# Charge, Grease and Space: An Antibody Fv on a Polyketide Synthase Surface

Some protein surfaces ask for one kind of chemistry. This one asks for several at once. Acidic and basic side chains stand close together, with small apolar residues and a tyrosine among them. A binder's charged group may therefore meet an opposite charge or a matching one only a short distance away, and a greasy group may find a partner or be left beside something polar. The question at each position is which kind of side chain suits its immediate neighbours.

The target is a polyketide synthase from Actinomycetes, and the sequence shown may be one domain of it. Polyketide synthases are enzymes that build polyketides, a family that includes many antibiotics. The binder is an antibody Fv, made of a heavy-chain (H:) and a light-chain (L:) variable domain. Every structure and every outcome below is computed, and none has been measured.

Target sequence: MRYQALMVRRFDEADADAVAGVFADHDATGLPARLGVAQRTLFHYQGLYFHLVQSDVEFLPRLYDARNDALIQDIDAKLRGYLRPYRKNEPAMAQSQATSFYQWHA

Starting binder: VH: QVQLVQSGAEVKKPGSSVKVSCKASGGNLNNLTFIWVRQAPGQGLEWMGRIDAEDDFTNYAQKFQGRVTITADKSTTTAYMELSSLRSEDTAVYYCARRHNSPAGMVIGDWGQGTLVTVSS VL: DIQMTQSPSTLSASVGDRVTITCRASQSIHNLLAWYQQKPGKAPKLLIYKASNLESGVPSRFSGSGSGTEFTLTISSLQPDDFATYYCQQYHRVSLTFGQGTKLEIK

This is the structural model for those sequences.
């Protein structure tokens, strides 16, 4: 995969199975594949949620273009019950994106 | 072993508000999530909302949105549930509970003794 | 919200009986289901979480099974202490919902 997007949020790690279930339902719709998602991996560590998307196209611009899709709005609403911003009182999901600063390929 | 002790029973008039307290003590009190559930006489269980005491992250059941406020004081390990615009249908035992310690999700582990709130003219 | 429906609403049984209580979800909840026992005048008590995991201190005659939309709680040999009301609860969504309860009565 040529592109990666990493999103970082806070959450309670005991919700990991519930969050995985929300994504499992969403991924079964086929919409992520149509947006170019090749692989989704969720990690947690010490109250942090890491969401890695790997793709052959830039995912975040495509997600933004699909922001009014009913399926995107549905998963966003469900995740708001679990995921909270890294900093208190920060508003937008776009502020959760990690910046890549090094990449190596064998 | 965590214990949850709630404030005492209350009798309220329609249109008023009630605030029930819930103090957690004993056991491991890290990362407390307080859950509020009520039970009308002879009826089943109804989730009202939750709060994470560490960062005040809250969710409310749709039915109570706008009438319920859940707060917590991390320093005293105490949660509060306030229900406004009371009606006779709000007569119930109000339970405070704590999220189960396992990584299984929003499973309810420890329960308080319940607080009877009676709403009558 | 995800609706949880229990059956039967009331169950009469004798000590030593094997009893089964069913819980149905209006949509898939995967295995994110808990069972609670409540005796009159007492708070509920957790029995089972994640559909089949027995809570510490709960007697082994209790078991749970199911996934998706259909779940069961089984008591293999009913004891006098087991006459109570039983509730299922889904936690797949933030908005937690309970079944209406099953009252287990002495026959």
């Amino acid at each position: 995969m040529r592109y990666q997007a990493l999103m970082v949020r806070r959450f309670d790690e005991a919700d990991a199975d519930a969050v995985a279930g929300v994504f499992a339902d969403h991924d079964a719709t086929g919409l992520p594949a149509r947006l170019g998602v090749a692989q989704r991996t969720l990690f947690h560590y010490q109250g942090l949620y890491f969401h890695l998307v790997q793709s052959d196209v830039e995912f975040l611009p495509r997600l933004y273009d699909a922001r009014n899709d009913a399926l995107i709005q549905d998963i966003d609403a469900k995740l708001r019950g679990y995921l909270r911003p890294y900093r208190k009182n920060e508003p937008a999901m776009a502020q959760s994106q990690a910046t890549s600063f090094y990449q190596w390929h064998a | 072993q965590v214990q949850l002790v709630q404030s005492g029973a209350e009798v309220k008039k329609p249109g008023s508000s009630v605030k029930v307290s819930c103090k957690a003590s004993g056991g491991n009190l890290n990362n407390l999530t307080f859950i509020w559930v009520r039970q009308a006489p002879g009826q089943g269980l109804e989730w009202m909302g939750r709060i994470d005491a560490e960062d005040d992250f809250t969710n409310y059941a749709q039915k109570f949105q706008g009438r319920v406020t859940i707060t917590a004081d991390k320093s005293t390990t105490t949660a509060y549930m306030e229900l406004s615009s009371l009606r006779s249908e709000d007569t119930a035992v109000y339970y405070c509970a704590r999220r189960h310690n396992s990584p299984a999700g929003m499973v309810i582990g420890d329960w308080g003794q319940g607080t009877l709130v009676t709403v009558s003219s | 919200d995800i609706q949880m429906t229990q059956s039967p609403s009331t169950l009469s049984a004798s000590v030593g009986d094997r009893v089964t209580i069913t819980c149905r979800a209006s949509q898939s909840i995967h295995n994110l289901l808990a069972w609670y026992q409540q005796k009159p005048g007492k708070a509920p008590k957790l029995l089972i979480y994640k559909a089949s995991n027995l809570e510490s201190g709960v007697p082994s005659r209790f078991s749970g099974s199911g996934s998706g939309t259909e779940f069961t709680l089984t008591i293999s040999s009913l004891q006098p202490d087991d006459f109570a009301t039983y509730y299922c609860q889904q936690y797949h969504r933030v908005s937690l919902t309970f079944g209406q309860g099953t009252k287990l009565e002495i026959k």

Residues are numbered sequentially along each chain, not by an antibody scheme. Binder residues carry the prefix H: or L:, and target residues are called target residues.

In the starting model, the heavy chain covers target D12, A14 and D15 as well as target G81, Y82 and R84. The light chain covers target D17, A18, G21, D25 and K78, and also reaches target G81 and Y82. Each variant below is compared with the best design so far, and its substitutions are carried forward only if it replaces that design.

## H:D55->S / L:Y91->S

H:D55, in CDR-H2, forms a salt bridge with target R84. L:Y91, in CDR-L3, makes only light contact with target A18 and Y82. Both become serine, which is small, polar and uncharged.

The variant ranks lower, so the starting design stands. H:S55 still hydrogen-bonds to target R84, but the salt bridge is gone, and L:S91 keeps only a slight touch on target A18. L:H92 now also packs against target V22. Losing the negative charge opposite an arginine is a likely contributor, though the two substitutions cannot be separated.

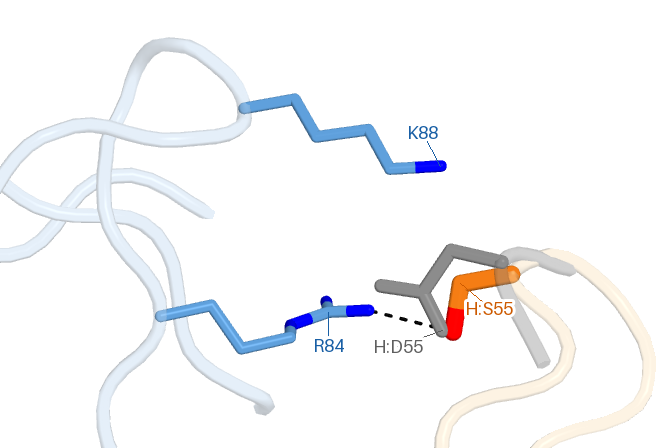
Close-up of H:D55->S near target R84 and K88, with the old side chain in gray, the new one in orange and the target's residues in blue. Here and below, any dashes link polar atoms that lie close in one sampled model; the text goes by what most predictions agree on, which may be fewer bonds.

## H:P103->G

H:P103 sits in CDR-H3 and only grazes target A14. Glycine removes the side chain and gives the backbone more freedom.

Predicted binding is stronger, and H:G103 is carried forward. The contacts do not explain why, because glycine grazes target A14 just as proline did. A more adaptable loop is one possibility, but the model does not show it directly.

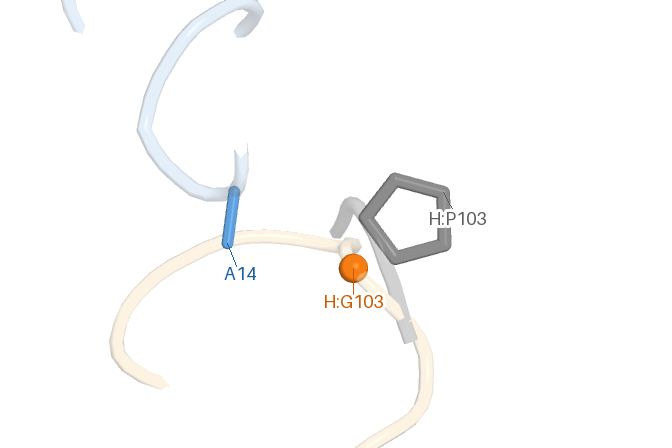
Close-up of H:P103->G beside target A14.

## H:D55->G / H:A104->M

In the best design so far, H:D55 makes salt bridges with target R84 and also with target R10. H:A104, in CDR-H3, lightly touches target A14. Here the aspartate loses its side chain entirely, while the alanine becomes a long, flexible methionine.

This variant is expected to be a much weaker binder, and it is set aside. H:G55 has no lasting contact with the target, and H:M104 adds only a light touch on target D17. Nearby, H:R50 forms a salt bridge with target D15 while H:R99 loses its own to that residue. H:T33 now hydrogen-bonds to target D12, and the side chain of H:N59 to the backbone of target G81. The missing negative charge near target R84 probably matters, but the share owed to methionine is unknown.

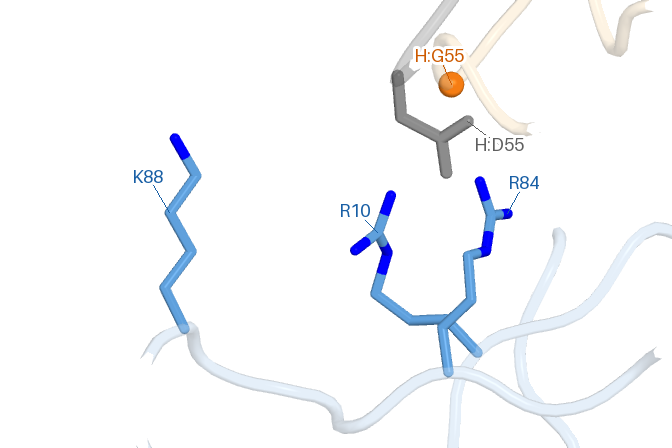
Close-up of H:D55->G near target R10, R84 and K88.

## H:F57->N

H:F57, in CDR-H2, lays its aromatic ring against target G81, Y82 and R84. Asparagine is smaller and polar, able to hydrogen-bond but poor at filling an apolar contact.

Predicted binding is far weaker, and phenylalanine stays. H:N57 packs against target R84 and hydrogen-bonds to it, but no longer packs against target G81 or Y82. The likely reason is that a small polar group cannot replace the contact area of the ring.

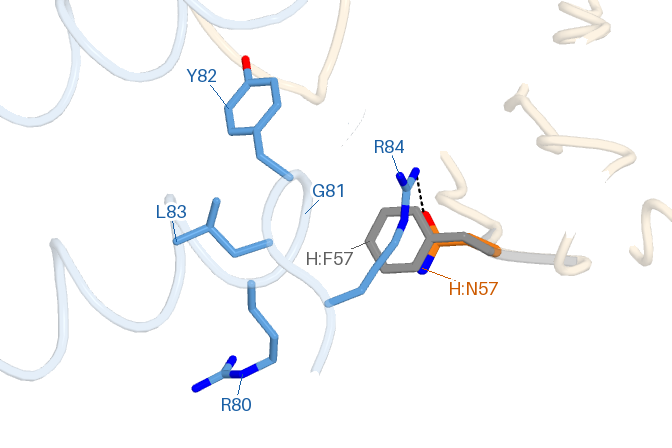
Close-up of H:F57->N near target R80, G81, Y82, L83 and R84.

## H:G105->D

H:G105, in CDR-H3, has no side chain. Its contribution is a hydrogen bond between its backbone and that of target A14. Aspartate brings both bulk and a negative charge to a spot near target D15 and D17.

The variant ranks far lower, and glycine is kept. The model does not settle on a trustworthy placement for the changed interface, so its contacts cannot be read in detail. Placing an acid beside target acids is a plausible cause.

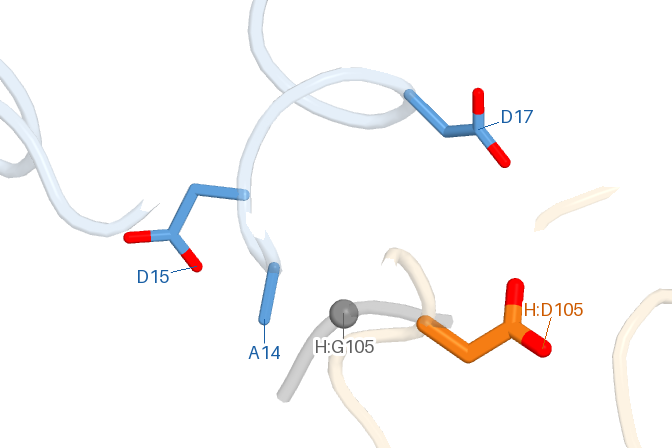
Close-up of H:G105->D near target A14, D15 and D17.

## H:R99->M

H:R99, in CDR-H3, forms salt bridges with target D12 and D15 and packs against target A14. Methionine keeps some length and flexibility but carries no charge.

Predicted binding drops sharply, and the arginine remains. Once more the predicted arrangement is too uncertain for its contacts to be interpreted. The simplest inference is that an uncharged side chain cannot pair with the two target aspartates.

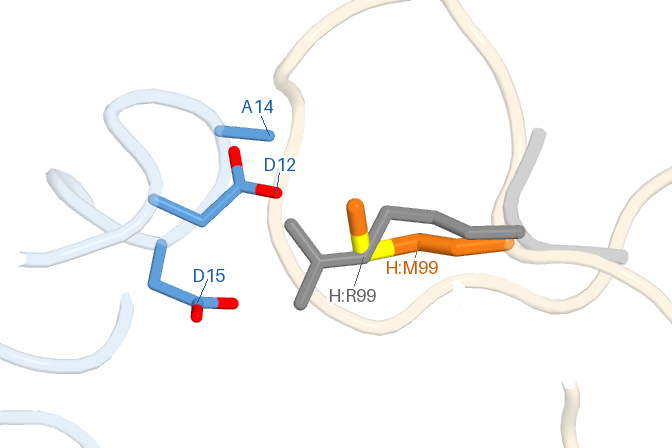
Close-up of H:R99->M, laid onto the earlier design's pose, near target D12, A14 and D15.

## H:F57->L / H:G105->A

This variant returns to two positions seen above. H:F57 packs against target G81, Y82 and R84, and H:G105 shares a backbone hydrogen bond with target A14. Leucine is apolar but not aromatic, and alanine adds just one methyl group to glycine.

The pair is expected to bind much more weakly, and neither substitution is kept. H:A105 preserves the backbone hydrogen bond, while H:L57 packs only against target R84. Elsewhere, H:R99 loses its salt bridge with target D15 as H:R50 gains one, H:T33 hydrogen-bonds to target D12, and the side chain of H:N59 bonds to the backbone of target G81. The lost packing at position 57 may contribute, but the pairing leaves the effect of alanine unresolved.

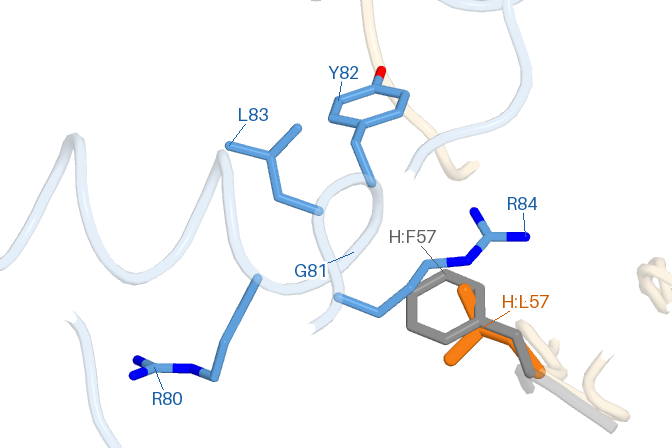
Close-up of H:F57->L near target R80, G81, Y82, L83 and R84.

## H:A104->Y / L:S28->V

H:A104 grazes target A14 from CDR-H3, and L:S28 grazes target D25 from CDR-L1. The first becomes a large aromatic residue, the second a compact apolar one.

The variant ranks lower, so both original residues stay. H:Y104 adds a slight touch on target D17, and L:V28 still grazes target D25. These small changes do not account for the result, nor do they show which substitution is responsible.

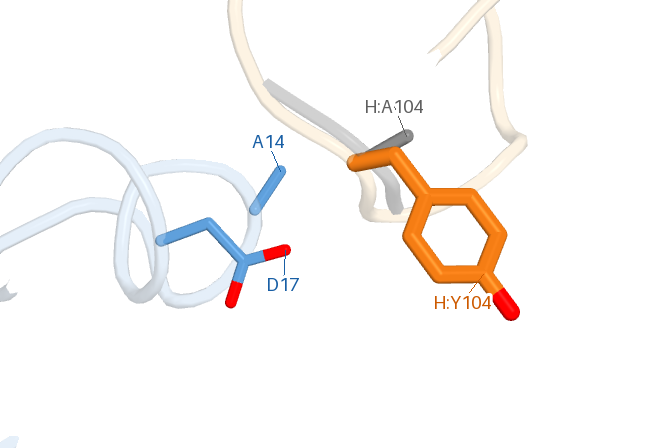
Close-up of H:A104->Y near target A14 and D17.

## L:R93->L

L:R93, in CDR-L3, packs against target K78, placing two positive charges near each other. Leucine is shorter, apolar and uncharged.

Predicted binding is far stronger, and L:L93 joins the best design so far. Leucine still packs against target K78. In the same model, the side chain of L:H30 hydrogen-bonds to the backbone of target G21, and L:H92 packs against target V22. Relief of the repulsion between like charges is the likely main reason.

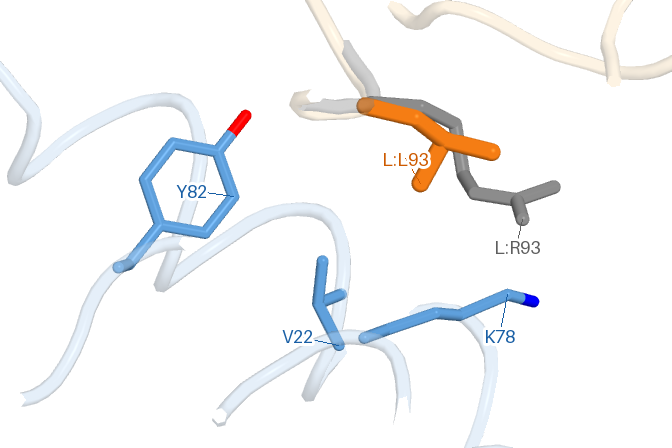
Close-up of L:R93->L near target V22, K78 and Y82.

## H:G103->Y

Position 103 of the heavy chain now holds the glycine introduced earlier, which lightly touches target A14. Tyrosine would put a large aromatic side chain there.

The variant ranks lower, and glycine remains. H:Y103 finds no lasting contact with the target. Its bulk appears to gain nothing in return, although the contacts do not reveal what it costs.

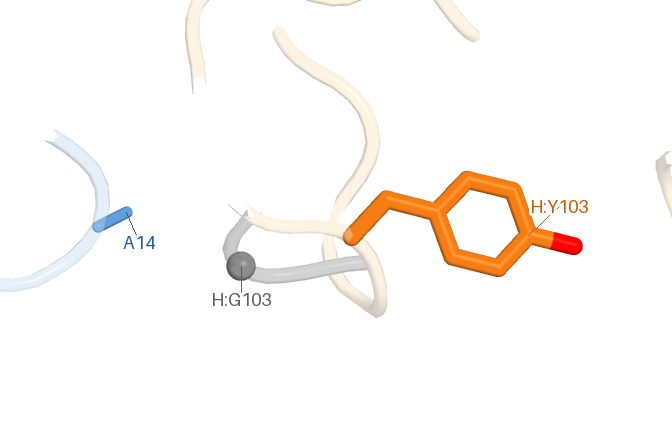
Close-up of H:G103->Y beside target A14.

## H:F57->I

H:F57 still packs against target G81, Y82 and R84. Isoleucine is apolar like phenylalanine, but it is smaller and has no ring.

Predicted binding is weaker, and phenylalanine is retained. H:I57 packs only against target R84. The side chain of H:R50 picks up a hydrogen bond to the backbone of target G81, and H:D52 no longer lies close to the like-charged target D12. Even so, the smaller side chain probably gives up too much contact with target G81 and Y82.

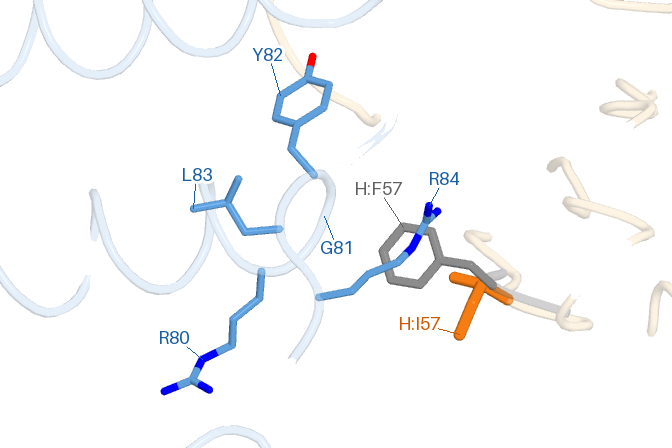
Close-up of H:F57->I near target R80, G81, Y82, L83 and R84.

## L:Y91->W

L:Y91 lightly touches target A18 and Y82 from CDR-L3. Tryptophan is also aromatic, but larger.

The variant is expected to be a much weaker binder, and tyrosine stays. Tryptophan makes the same light contacts, so the contacts offer no explanation. Crowding by the larger ring system is possible but not demonstrated.

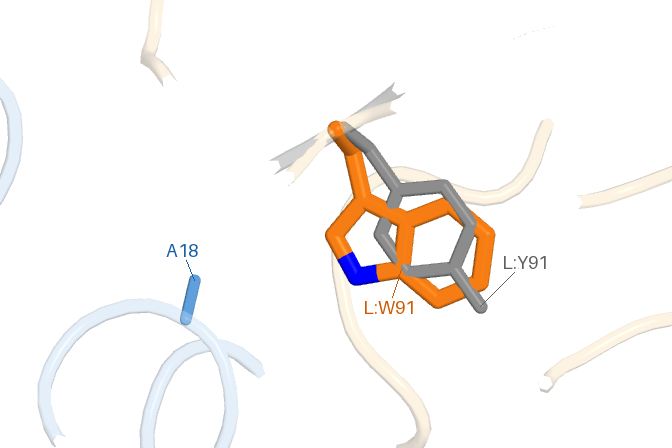
Close-up of L:Y91->W near target A18.

## H:D52->Q

H:D52, in CDR-H2, has a mixed environment: a salt bridge with target R84, and target D12 nearby with the same negative charge. Glutamine is uncharged but can still hydrogen-bond.

Predicted binding is essentially unchanged, and aspartate is kept. H:Q52 hydrogen-bonds to target R84 and packs against target D12, while the side chain of H:R50 hydrogen-bonds to the backbone of target G81. Giving up an attraction and a repulsion together may roughly balance out.

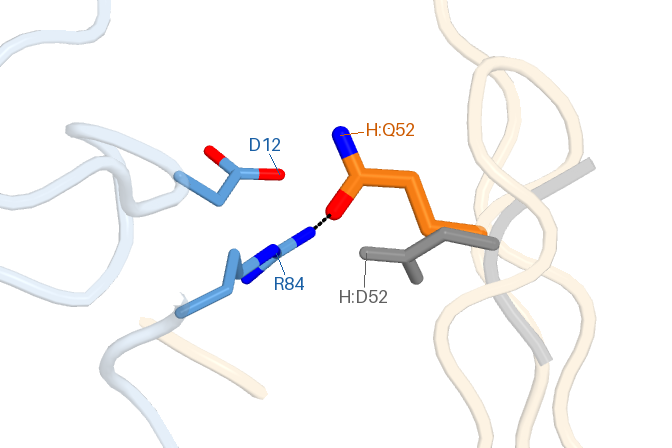
Close-up of H:D52->Q near target D12 and R84.

## H:R99->P

H:R99 forms salt bridges with target D12 and D15 and packs against target D12 and A14. Proline is short, uncharged and conformationally restricted.

The variant ranks lower, and arginine stays in place. H:P99 has no lasting contact with the target, and the backbone hydrogen bond between H:G105 and target A14 disappears. H:N31 and H:T33 now hydrogen-bond to target D12, and H:R50 forms a salt bridge with target D15. These new contacts seem not to make up for the lost positive charge at position 99.

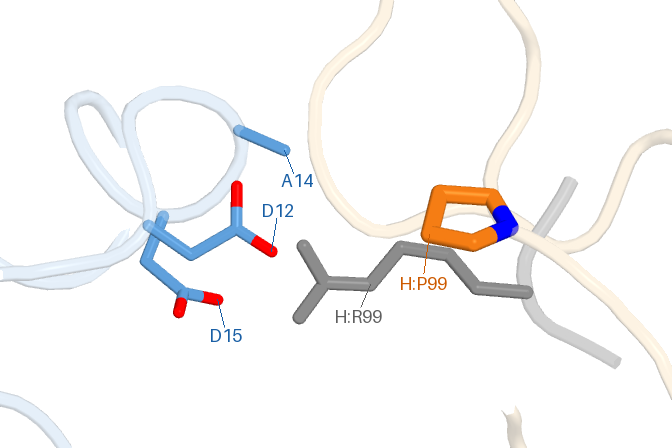
Close-up of H:R99->P near target D12, A14 and D15.

## H:G105->D, on the updated design

The same substitution now meets a different background, one that includes L:L93. H:G105 still shares its backbone hydrogen bond with target A14.

Predicted binding is again far weaker, and glycine is kept. This time the contacts can be read: the backbone hydrogen bond survives, but the new aspartate lies close to target D17. Repulsion between the two negative charges is the likely reason.

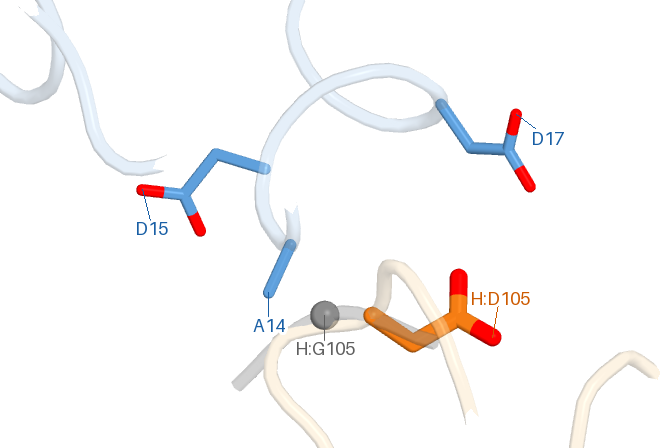
Close-up of H:G105->D near target A14, D15 and D17 in the updated design.

## H:N31->H / L:H92->L

H:N31, in CDR-H1, has no lasting contact with the target in the best design so far. L:H92, in CDR-L3, packs against target G21 and V22, hydrogen-bonds to target D25, and uses its backbone to hydrogen-bond to target Y82. Histidine replaces the asparagine, and leucine replaces the histidine.

The variant ranks higher, and both substitutions are carried forward. H:H31 still makes no lasting contact. L:L92 gives up the hydrogen bond to target D25 but keeps its backbone bond to target Y82, and it packs against target A18 as well as G21 and V22. An apolar side chain suits these apolar neighbours, which may explain the gain, but a contribution from H:H31 cannot be excluded.

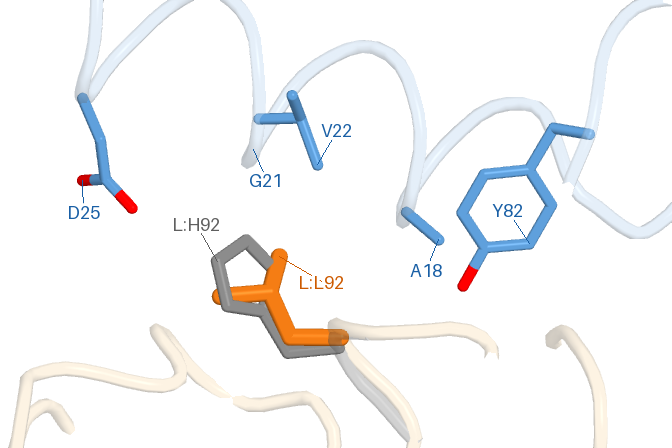
Close-up of L:H92->L near target A18, G21, V22, D25 and Y82.

## The final design

The last variant is the overall best. It combines H:N31->H, H:P103->G, L:H92->L and L:R93->L, and it ranks far higher than the starting design in the predictions.

Final binder: VH: QVQLVQSGAEVKKPGSSVKVSCKASGGNLNHLTFIWVRQAPGQGLEWMGRIDAEDDFTNYAQKFQGRVTITADKSTTTAYMELSSLRSEDTAVYYCARRHNSGAGMVIGDWGQGTLVTVSS VL: DIQMTQSPSTLSASVGDRVTITCRASQSIHNLLAWYQQKPGKAPKLLIYKASNLESGVPSRFSGSGSGTEFTLTISSLQPDDFATYYCQQYLLVSLTFGQGTKLEIK

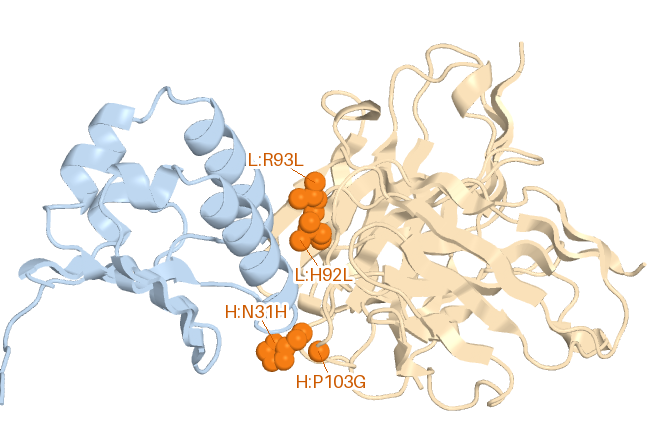
The whole final complex, with the target in pale blue, the binder in pale orange, and the side chains that differ from the start as orange spheres.

## What this target wants from a binder

The predictions favor a positive charge facing target D12 and D15. H:R99 fills that role, and both uncharged replacements, methionine and proline, rank lower. Near target R84 they lean toward a negative charge at H:55, with some doubt, because serine and glycine were each tried alongside another substitution. At H:52 the charge looks less important, since glutamine does about as well as aspartate.

Position H:57 favors a broad aromatic side chain that reaches target G81 and Y82 as well as R84. Asparagine and isoleucine each rank lower on their own. Leucine does so too, but only in company with H:G105->A.

Position H:105 favors glycine and should not carry an acid, given target D17 close by; whether alanine is tolerated there remains open. At H:103, glycine is favored over both proline and tyrosine, for reasons the contacts leave unclear. Larger residues at H:104 appear only in weaker-ranked pairs, so they are unproven rather than excluded.

On the light chain, L:93 favors an apolar side chain that packs against target K78 without adding another positive charge. Leucine at L:92 fits the small apolar patch around target A18, G21 and V22, though its benefit is not separated from that of H:N31->H. Tyrosine is the safer choice at L:91: tryptophan ranks far lower, and serine was tried only in a pair. L:L32, L:K50 and L:V94 also contact the target in the final model, but with no substitutions tried there, their importance is untested.

The general lesson is to read each position's neighbours first: oppose charge with charge, cover apolar surface with apolar or aromatic groups, and add bulk only where it finds a partner.